Biochemist: The surface in question is a patch of helices, strands and loops on an IclR-ED domain-containing protein from Sphingomonadales, and a 63-residue minibinder is to cover it.

The target sequence is: MIAQPFLRQLALDVDETVDLSMLKGSTALFVEHIAGSHRLAALSAVGTEFPLHSTANGKALLACVSAERQIELLVQPLRADTSRTITDLSALQTQLRQIARSGLAFDLEEHTDGVCAIGTAFLDSLGRAYSISIPVPRQRFDQKCVALEAPLLACRDRLIATIHGSLPTKA

The starting binder is: MTKERLEDLREYARDPSLAAYALYLFRRYAKNPEDAEEGFRVFKEVTGKDFPYPLEDLKRELQ

Structure prediction before any mutation:
């Protein structure tokens, strides 16, 4: 996987778990997992499929596609995975527009109580959508979140440049 | 706060289900007490209601 060295560097730089997902049908398919040094209790398995509406990786993927495609992919009713899950389609699409502008998606305990995440997405040369995400326990997310933003976006930008042949694949 | 961040706040404030994200936006992008006052003003303009977090507490947090 061409992305793996970049994901490993990101995980080292931020000292958190880094995940890669791809858009597959109406789900986010988990394709890579790089463990940080923290002892996380969450099960992360390559091949697991996650909801698009309640995860940072899923929402980042949705923000890469048209509003029409979002409606097709978001099978209603949207399941309330927690009491914080956004289940109103109009509200979700408002957030997706902000995500498309900023490049950053957030999961604020929307999929799993006690777990937050930040994510970003990119397209490969064939137009397939991928998402890089960093899950973090809520207890440290509020203090750490801002520090995760720039490294995450830089990782995305290096991957985009590498995939499209603009920059070397390593430093 | 930047013009873009204020517009995001207006959009989030219009939708009651996004109130938590409005508070998150304040905590993330407000850099000083004046930013907090500006954000409260925008929220009141859009919703007709006071922001559901005490302004003076937020200003103290941003010192």
């Amino acid at each position: 996987m061409i992305a793996q060295p970049f994901l490993r560097q990101l995980a080292l730089d931020v000292d958190e778990t880094v995940d890669l997902s791809m858009l597959k049908g109406s789900t986010a398919l988990f394709v890579e997992h790089i463990a940080g040094s923290h002892r996380l209790a969450a099960l992360s398995a390559v091949g697991t499929e996650f909801p698009l509406h309640s995860t940072a990786n899923g929402k980042a993927l949705l923000a890469c596609v048209s509003a029409e495609r979002q409606i097709e992919l978001l099978v209603q009713p949207l399941r309330a995975d927690t009491s914080r899950t956004i289940t109103d389609l109009s509200a979700l699409q408002t957030q997706l527009r902000q995500i498309a502008r900023s490049g950053l998606a957030f999961d604020l305990e929307e999929h799993t109580d006690g777990v937050c995440a930040i994510g970003t997405a990119f397209l490969d040369s064939l137009g397939r959508a991928y998402s890089i995400s960093i899950p973090v326990p809520r207890q440290r997310f509020d203090q750490k979140c801002v520090a995760l933003e720039a490294p995450l976006l830089a990782c995305r930008d290096r991957l985009i440049a590498t995939i499209h042949g603009s920059l070397p694949t390593k430093a | 706060m930047t013009k873009e961040r204020l517009e995001d706040l207006r959009e989030y404030a219009r939708d009651p289900s996004l109130a938590a994200y409005a508070l998150y936006l304040f905590r993330r992008y407000a850099k000083n007490p004046e930013d907090a006052e500006e954000g409260f003003r925008v929220f009141k303009e859009v919703t007709g209601k006071d922001f559901p977090y005490p302004l003076e507490d937020l200003k103290r947090e941003l010192q």

Structural biologist: All the structures and binding effects here are computed, with no experimental measurement behind them. The starting binder has no reliable placement on the target, and it serves as our first working design.

Biochemist: What happens with Asp8 to Glu in binder helix 1 and Ala36 to Pro in helix 3?

Structural biologist: Predicted affinity falls. Neither version docks convincingly, so contacts cannot explain why.

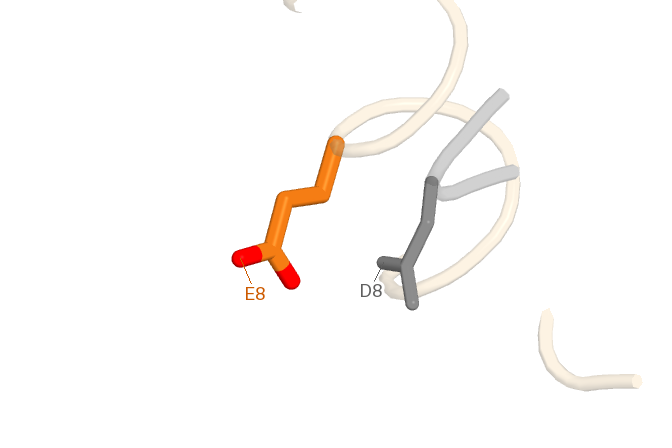
Asp8 to Glu, with the old binder overlaid on the new pose, the old side chain gray and the new orange; target residues, blue in close-ups, are too distant to appear. Only one of the repeated predictions is pictured each time, with dashes for its possible hydrogen bonds; the text goes by what most predictions agree on, which may be fewer bonds.

Biochemist: And Asp8 to Leu, with Tyr21 to Phe in helix 2?

Structural biologist: That pair is predicted to impair binding. The placement remains too uncertain to suggest a cause.

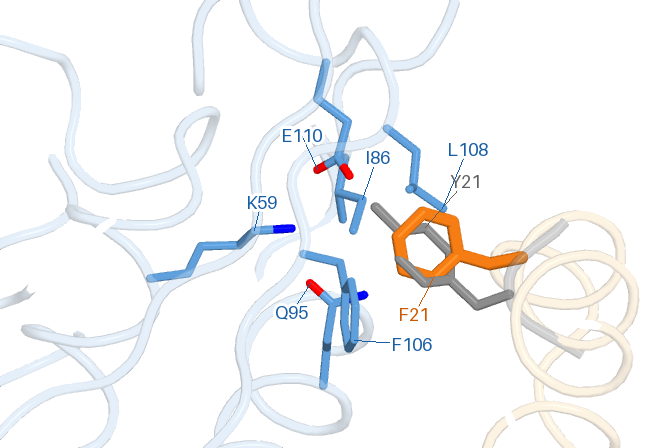
Tyr21 to Phe, near target Lys59, Gln95, Phe106 and Glu110.

Biochemist: How about Tyr21 to Leu and Tyr29 to Thr, both in helix 2?

Structural biologist: Again predicted affinity falls, with no dependable pose to interpret. The starting sequence stays.

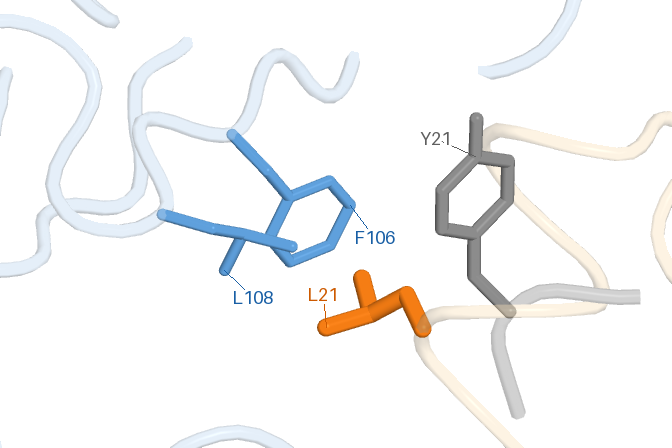
Tyr21 to Leu, overlaid in the new pose beside target Phe106 and Leu108.

Biochemist: What about Asp15 to His, in the loop before helix 2, with Ala22 to Ile in that helix?

Structural biologist: This candidate is predicted to improve binding and becomes the working design. A credible pose appears, in which His15 rests against target Ser90, Ala91 and Thr94 and hydrogen-bonds to that threonine. Its ring plausibly suits these small side chains, offering both a flat face and polar atoms. Ile22 makes no consistent target contact, but it could act through the binder's fold, so neither mutation gets sole credit.

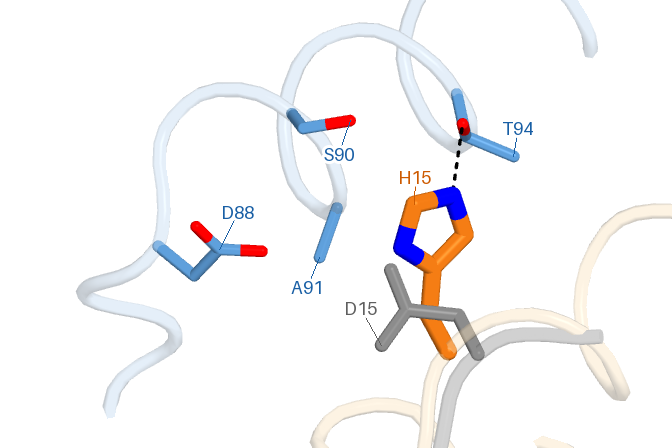
Asp15 to His, with target Asp88, Ser90, Ala91 and Thr94.

Biochemist: What does Tyr21 to His do on its own?

Structural biologist: Predicted affinity rises sharply, and the mutation is kept. The tyrosine hydrogen-bonds to target Lys59, Glu110 and the Phe106 backbone. Histidine keeps the Glu110 bond, gives up the others and bonds to target Gln95, while still lying against Phe106 and Leu108. I infer that the smaller ring places its polar atoms better between Gln95 and Glu110. Elsewhere, binder Leu18 meets Gln95, and binder Tyr24 and Tyr29 gain hydrogen bonds to target Asp142 and Gln98, respectively.

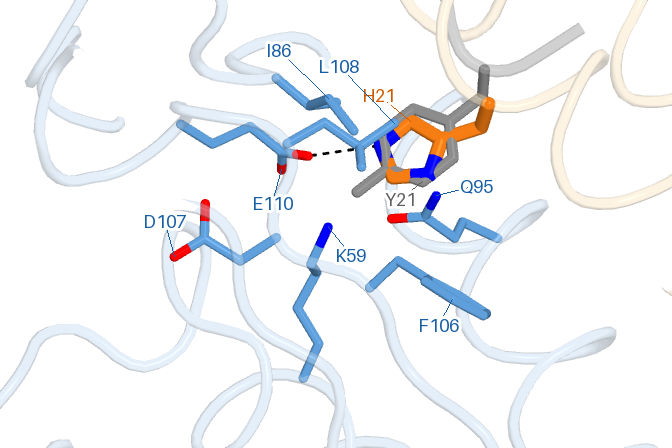
Tyr21 to His, among target Lys59, Gln95, Phe106, Leu108 and Glu110.

Biochemist: And Ser17 to Gln in the loop, with Ala20 to Leu in helix 2?

Structural biologist: Together they are predicted to improve binding, and both carry forward. Ser17 only grazes target Ile86 and Ala91. The longer glutamine settles against Ile86 and hydrogen-bonds to the target loop's backbone at Thr85, Thr87 and Asp88, plus the Thr87 side chain. An amide both donates and accepts, which suits exposed backbone. Leu20 turns alanine's faint touch on target Leu108 into nonpolar contact with it and also reaches target Arg84. Either mutation could contribute.

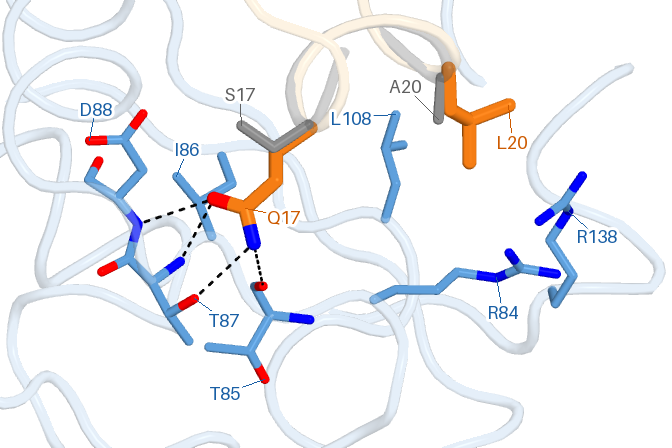
Ser17 to Gln and Ala20 to Leu, with target Arg84 through Asp88 and Leu108.

Biochemist: Further along helix 2, what about Arg28 to Phe and Tyr29 to Val?

Structural biologist: Predicted affinity falls steeply. Arg28 lies along target Leu104 and Phe106 and forms a salt bridge with Glu149, whereas Phe28 meets target Leu126 in a shifted pose. Val29 loses the tyrosine's light contact with target Gln98 and Ser102. The displacement may be the cost, though I cannot assign it to either mutation.

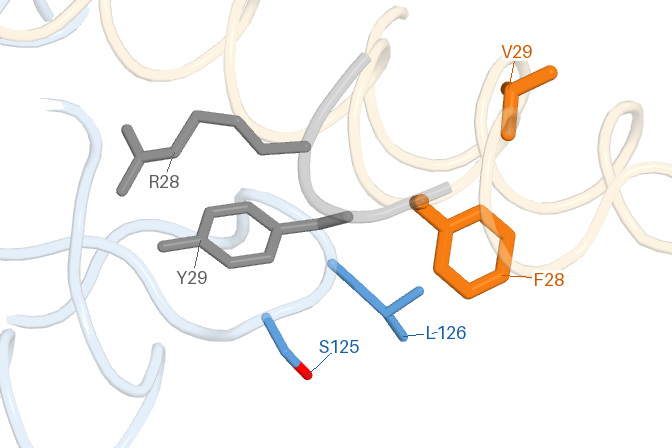
Arg28 to Phe and Tyr29 to Val, overlaid in the new pose near target Ser125 and Leu126.

Biochemist: Suppose we take the reversal, His21 to Tyr?

Structural biologist: It is predicted to impair binding severely. Tyrosine recovers its bonds to target Lys59 and the Phe106 backbone but lacks the one to Gln95, and binder Arg27 loses its salt bridge to target Asp142. Which partners this position reaches seems to matter more than how many.

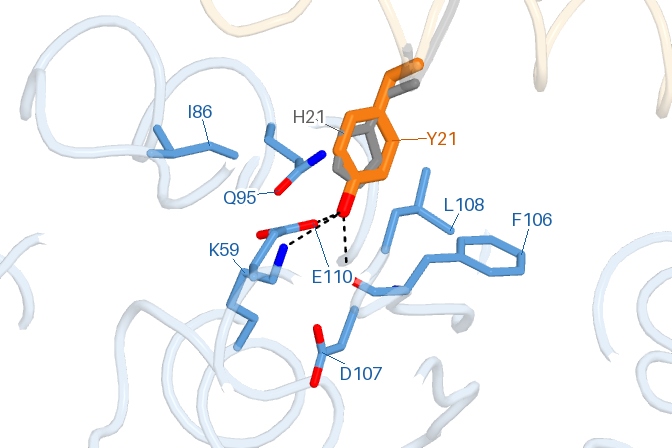
His21 to Tyr, with target Lys59, Gln95, Phe106 and Glu110.

Biochemist: And His21 to Thr with Arg28 to Tyr?

Structural biologist: There is a large fall in predicted affinity. Thr21 touches only target Leu108, apparently too short to span Gln95 and Glu110. Tyr28 stays against target Leu104 and Glu149 but gives up the salt bridge and the Phe106 contact. Both sets of losses may count.

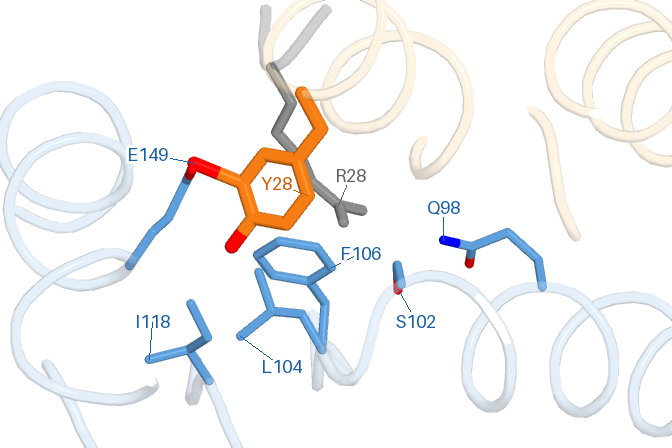
Arg28 to Tyr, beside target Leu104, Phe106 and Glu149.

Biochemist: What of Glu4 to Tyr in helix 1, with Leu20 to Tyr?

Structural biologist: This candidate is predicted to impair binding. Position 4 loses a marginal contact with target Arg101, while Tyr20 meets target Arg84 and Leu108 just as leucine does. The contacts offer no clear explanation.

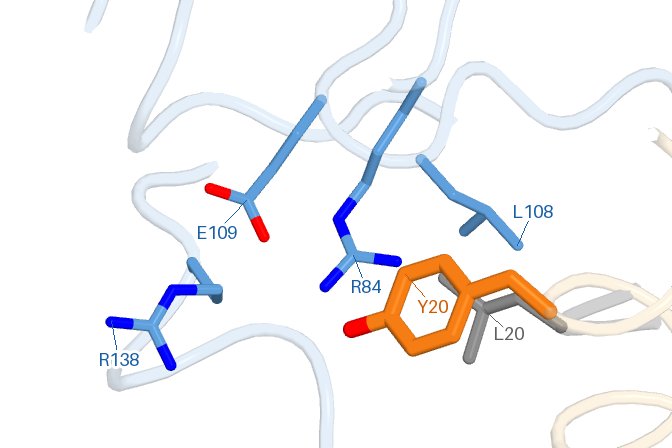
Leu20 to Tyr, near target Arg84, Leu108 and Arg138.

Biochemist: How do Leu18 to Met in the loop and Arg27 to Gln in helix 2 fare?

Structural biologist: Predicted affinity falls. Leu18 nestles among target Ile86, Ala91, Thr94 and Gln95, and methionine misses Thr94. Neutral Gln27 loses the salt bridge to target Asp142. A looser fit, the missing charge or both could be responsible.

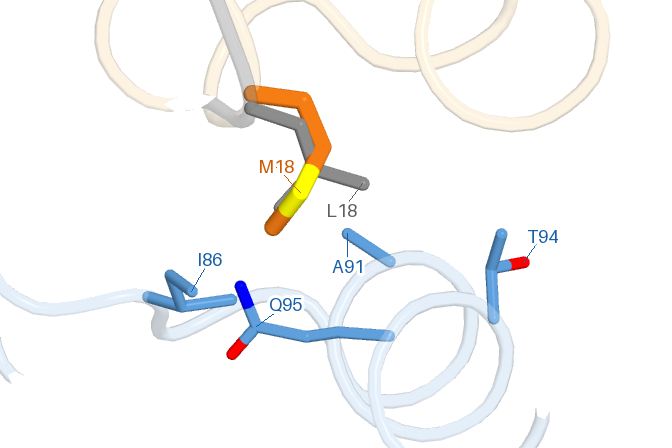
Leu18 to Met, among target Ile86, Ala91, Thr94 and Gln95.

Biochemist: What about Arg5 to Asp in helix 1, with Leu20 to Phe?

Structural biologist: Predicted binding is essentially unchanged, so the working design stands. Asp5 replaces a like-charge encounter with target Arg101 by a salt bridge, but binder Glu11 loses its own bridge to that arginine. Phe20 keeps target Arg84 and loses Leu108. The gains and losses may cancel.

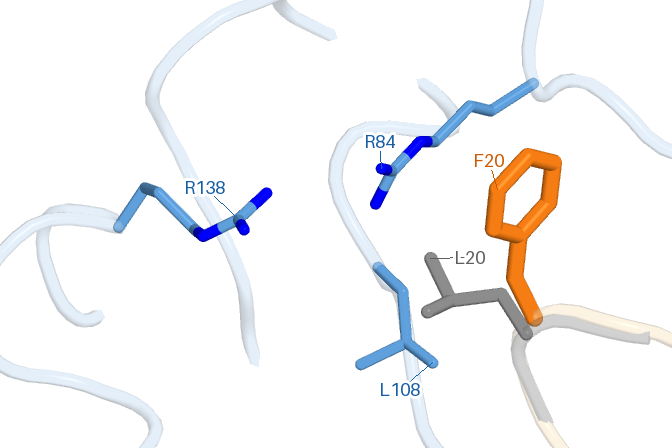
Leu20 to Phe, with target Arg84, Leu108 and Arg138.

Biochemist: And Ala19 to Leu with Arg28 to Ile, both in helix 2?

Structural biologist: Predicted affinity rises, making this the working design. Ile28 retains contact with target Leu104, Phe106 and Glu149 without the salt bridge, suggesting that covering this largely nonpolar spot matters more than charge. Binder Tyr24 also gains contact with Phe106. Position 19 has no lasting target contact before or after, but an indirect contribution remains possible.

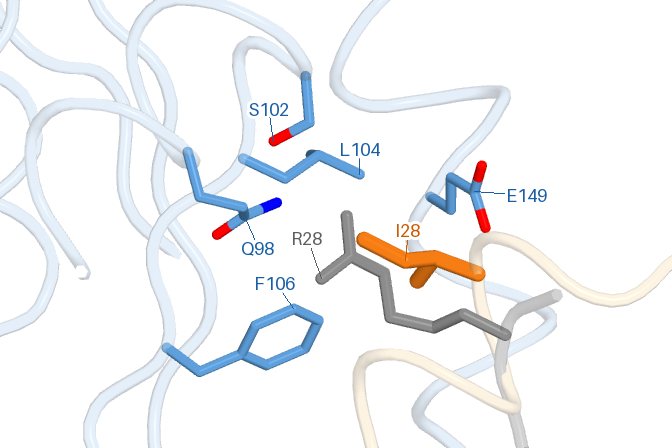
Arg28 to Ile, beside target Leu104, Phe106 and Glu149.

Biochemist: What follows from Glu11 to Asp in helix 1 and Tyr29 to Lys?

Structural biologist: They are predicted to impair binding greatly. Position 11 only skims the target in either form. Tyr29 both leans on and hydrogen-bonds to target Gln98, which lysine merely brushes, and binder Ile28 loses target Leu104. I suspect the missing tyrosine, although the pair does not isolate it.

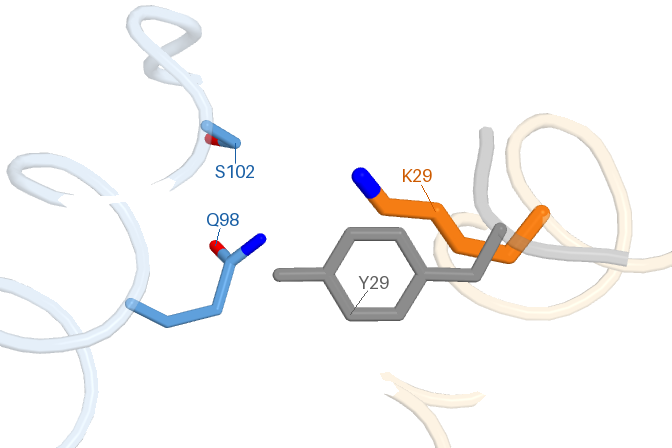
Tyr29 to Lys, near target Gln98 and Ser102.

Biochemist: And Glu11 to His with Arg27 to Ile?

Structural biologist: Predicted affinity falls a long way, and the pose becomes unreliable. Arg27 pairs with target Asp142 and lies against Val146. Isoleucine cannot supply that charge, but there are no trustworthy new contacts to confirm this as the cause.

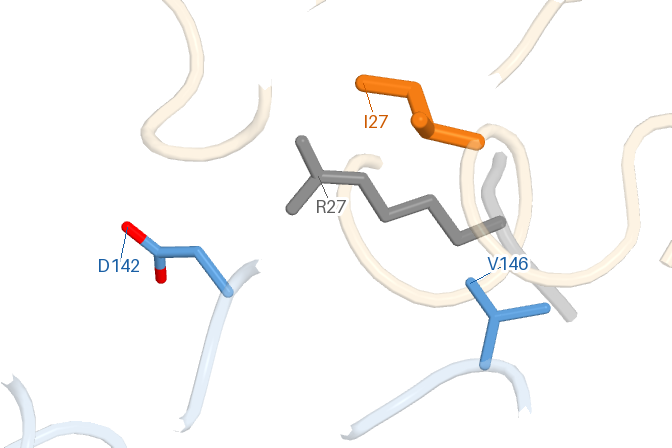
Arg27 to Ile, with target Asp142 and Val146.

Biochemist: How about Glu4 to Lys and Gln17 to Ile?

Structural biologist: The pair is predicted to impair binding strongly. Neither new side chain holds on to the target. Glu4 has little contact to lose, whereas replacing Gln17 removes its hydrogen bonds to the target loop. The binder shifts, and its Leu18 leaves target Thr94 and Gln95, as if an anchor were gone.

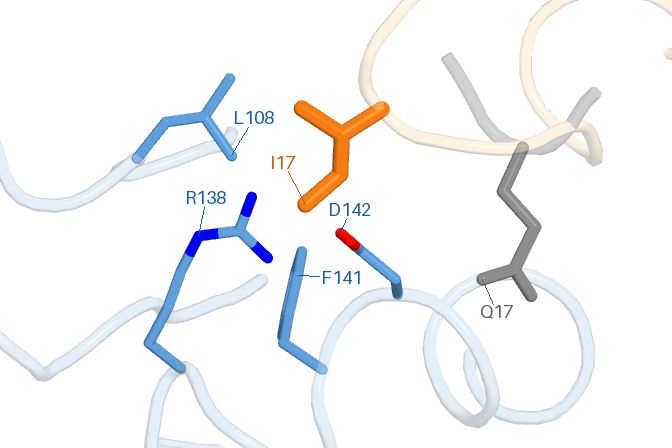
Gln17 to Ile, overlaid in the new pose with target Leu108, Arg138, Phe141 and Asp142.

Biochemist: And Gln17 to Arg, with Leu25 to Tyr in helix 2?

Structural biologist: Predicted affinity falls heavily. Although arginine is polar, it makes no stable contact with the target loop, perhaps because it is longer and lacks glutamine's acceptor oxygen. Tyr25 touches target Gln98 as leucine does, but binder Tyr29 loses its hydrogen bond there, so both mutations may do harm.

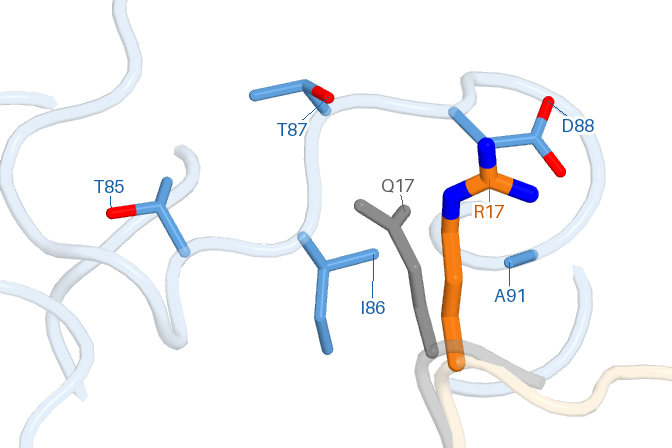
Gln17 to Arg, near target Thr85, Ile86, Thr87 and Asp88.

Biochemist: Which design comes out best overall?

Structural biologist: The one carrying His15, Gln17, Leu19, Leu20, His21, Ile22 and Ile28. Its predicted binding is far better than the starting binder's, and its interface is modelled with confidence.

Its sequence is: MTKERLEDLREYARHPQLLLHILYLFRIYAKNPEDAEEGFRVFKEVTGKDFPYPLEDLKRELQ

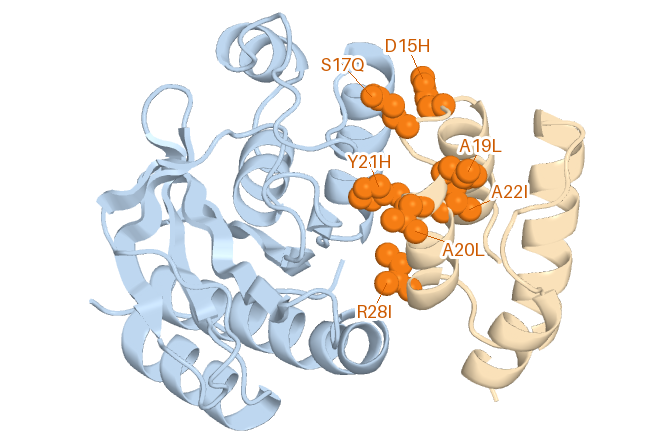
The final complex, with the target pale blue, the binder pale orange and side chains that differ from the start as orange spheres.

Biochemist: So what does this target want from a binder?

Structural biologist: The predictions most clearly favor histidine at binder position 21, linking target Gln95 and Glu110 over Phe106 and Leu108. The other preferences rest on paired mutations or the modelled contacts alone. In the binder's loop, they point to histidine at 15 against target Thr94, an amide at 17 for the target's loop backbone, and leucine at 18 beside target Ile86.

Along helix 2, they favor aliphatic side chains at 20 and 28 over the target's nonpolar strand residues, a positive charge at 27 for Asp142, and tyrosine at 29 for Gln98. Binder Tyr24 covers target Phe106 and Phe141 while bonding to Arg138 and Asp142. From helix 1, binder Asp8 pairs with target Arg101, and binder Tyr12 bonds to Gln98.

The predictions argue against tyrosine at 21 and, less directly, against threonine there, aromatic rings at 28, isoleucine or arginine at 17, and giving up Arg27 or Tyr29.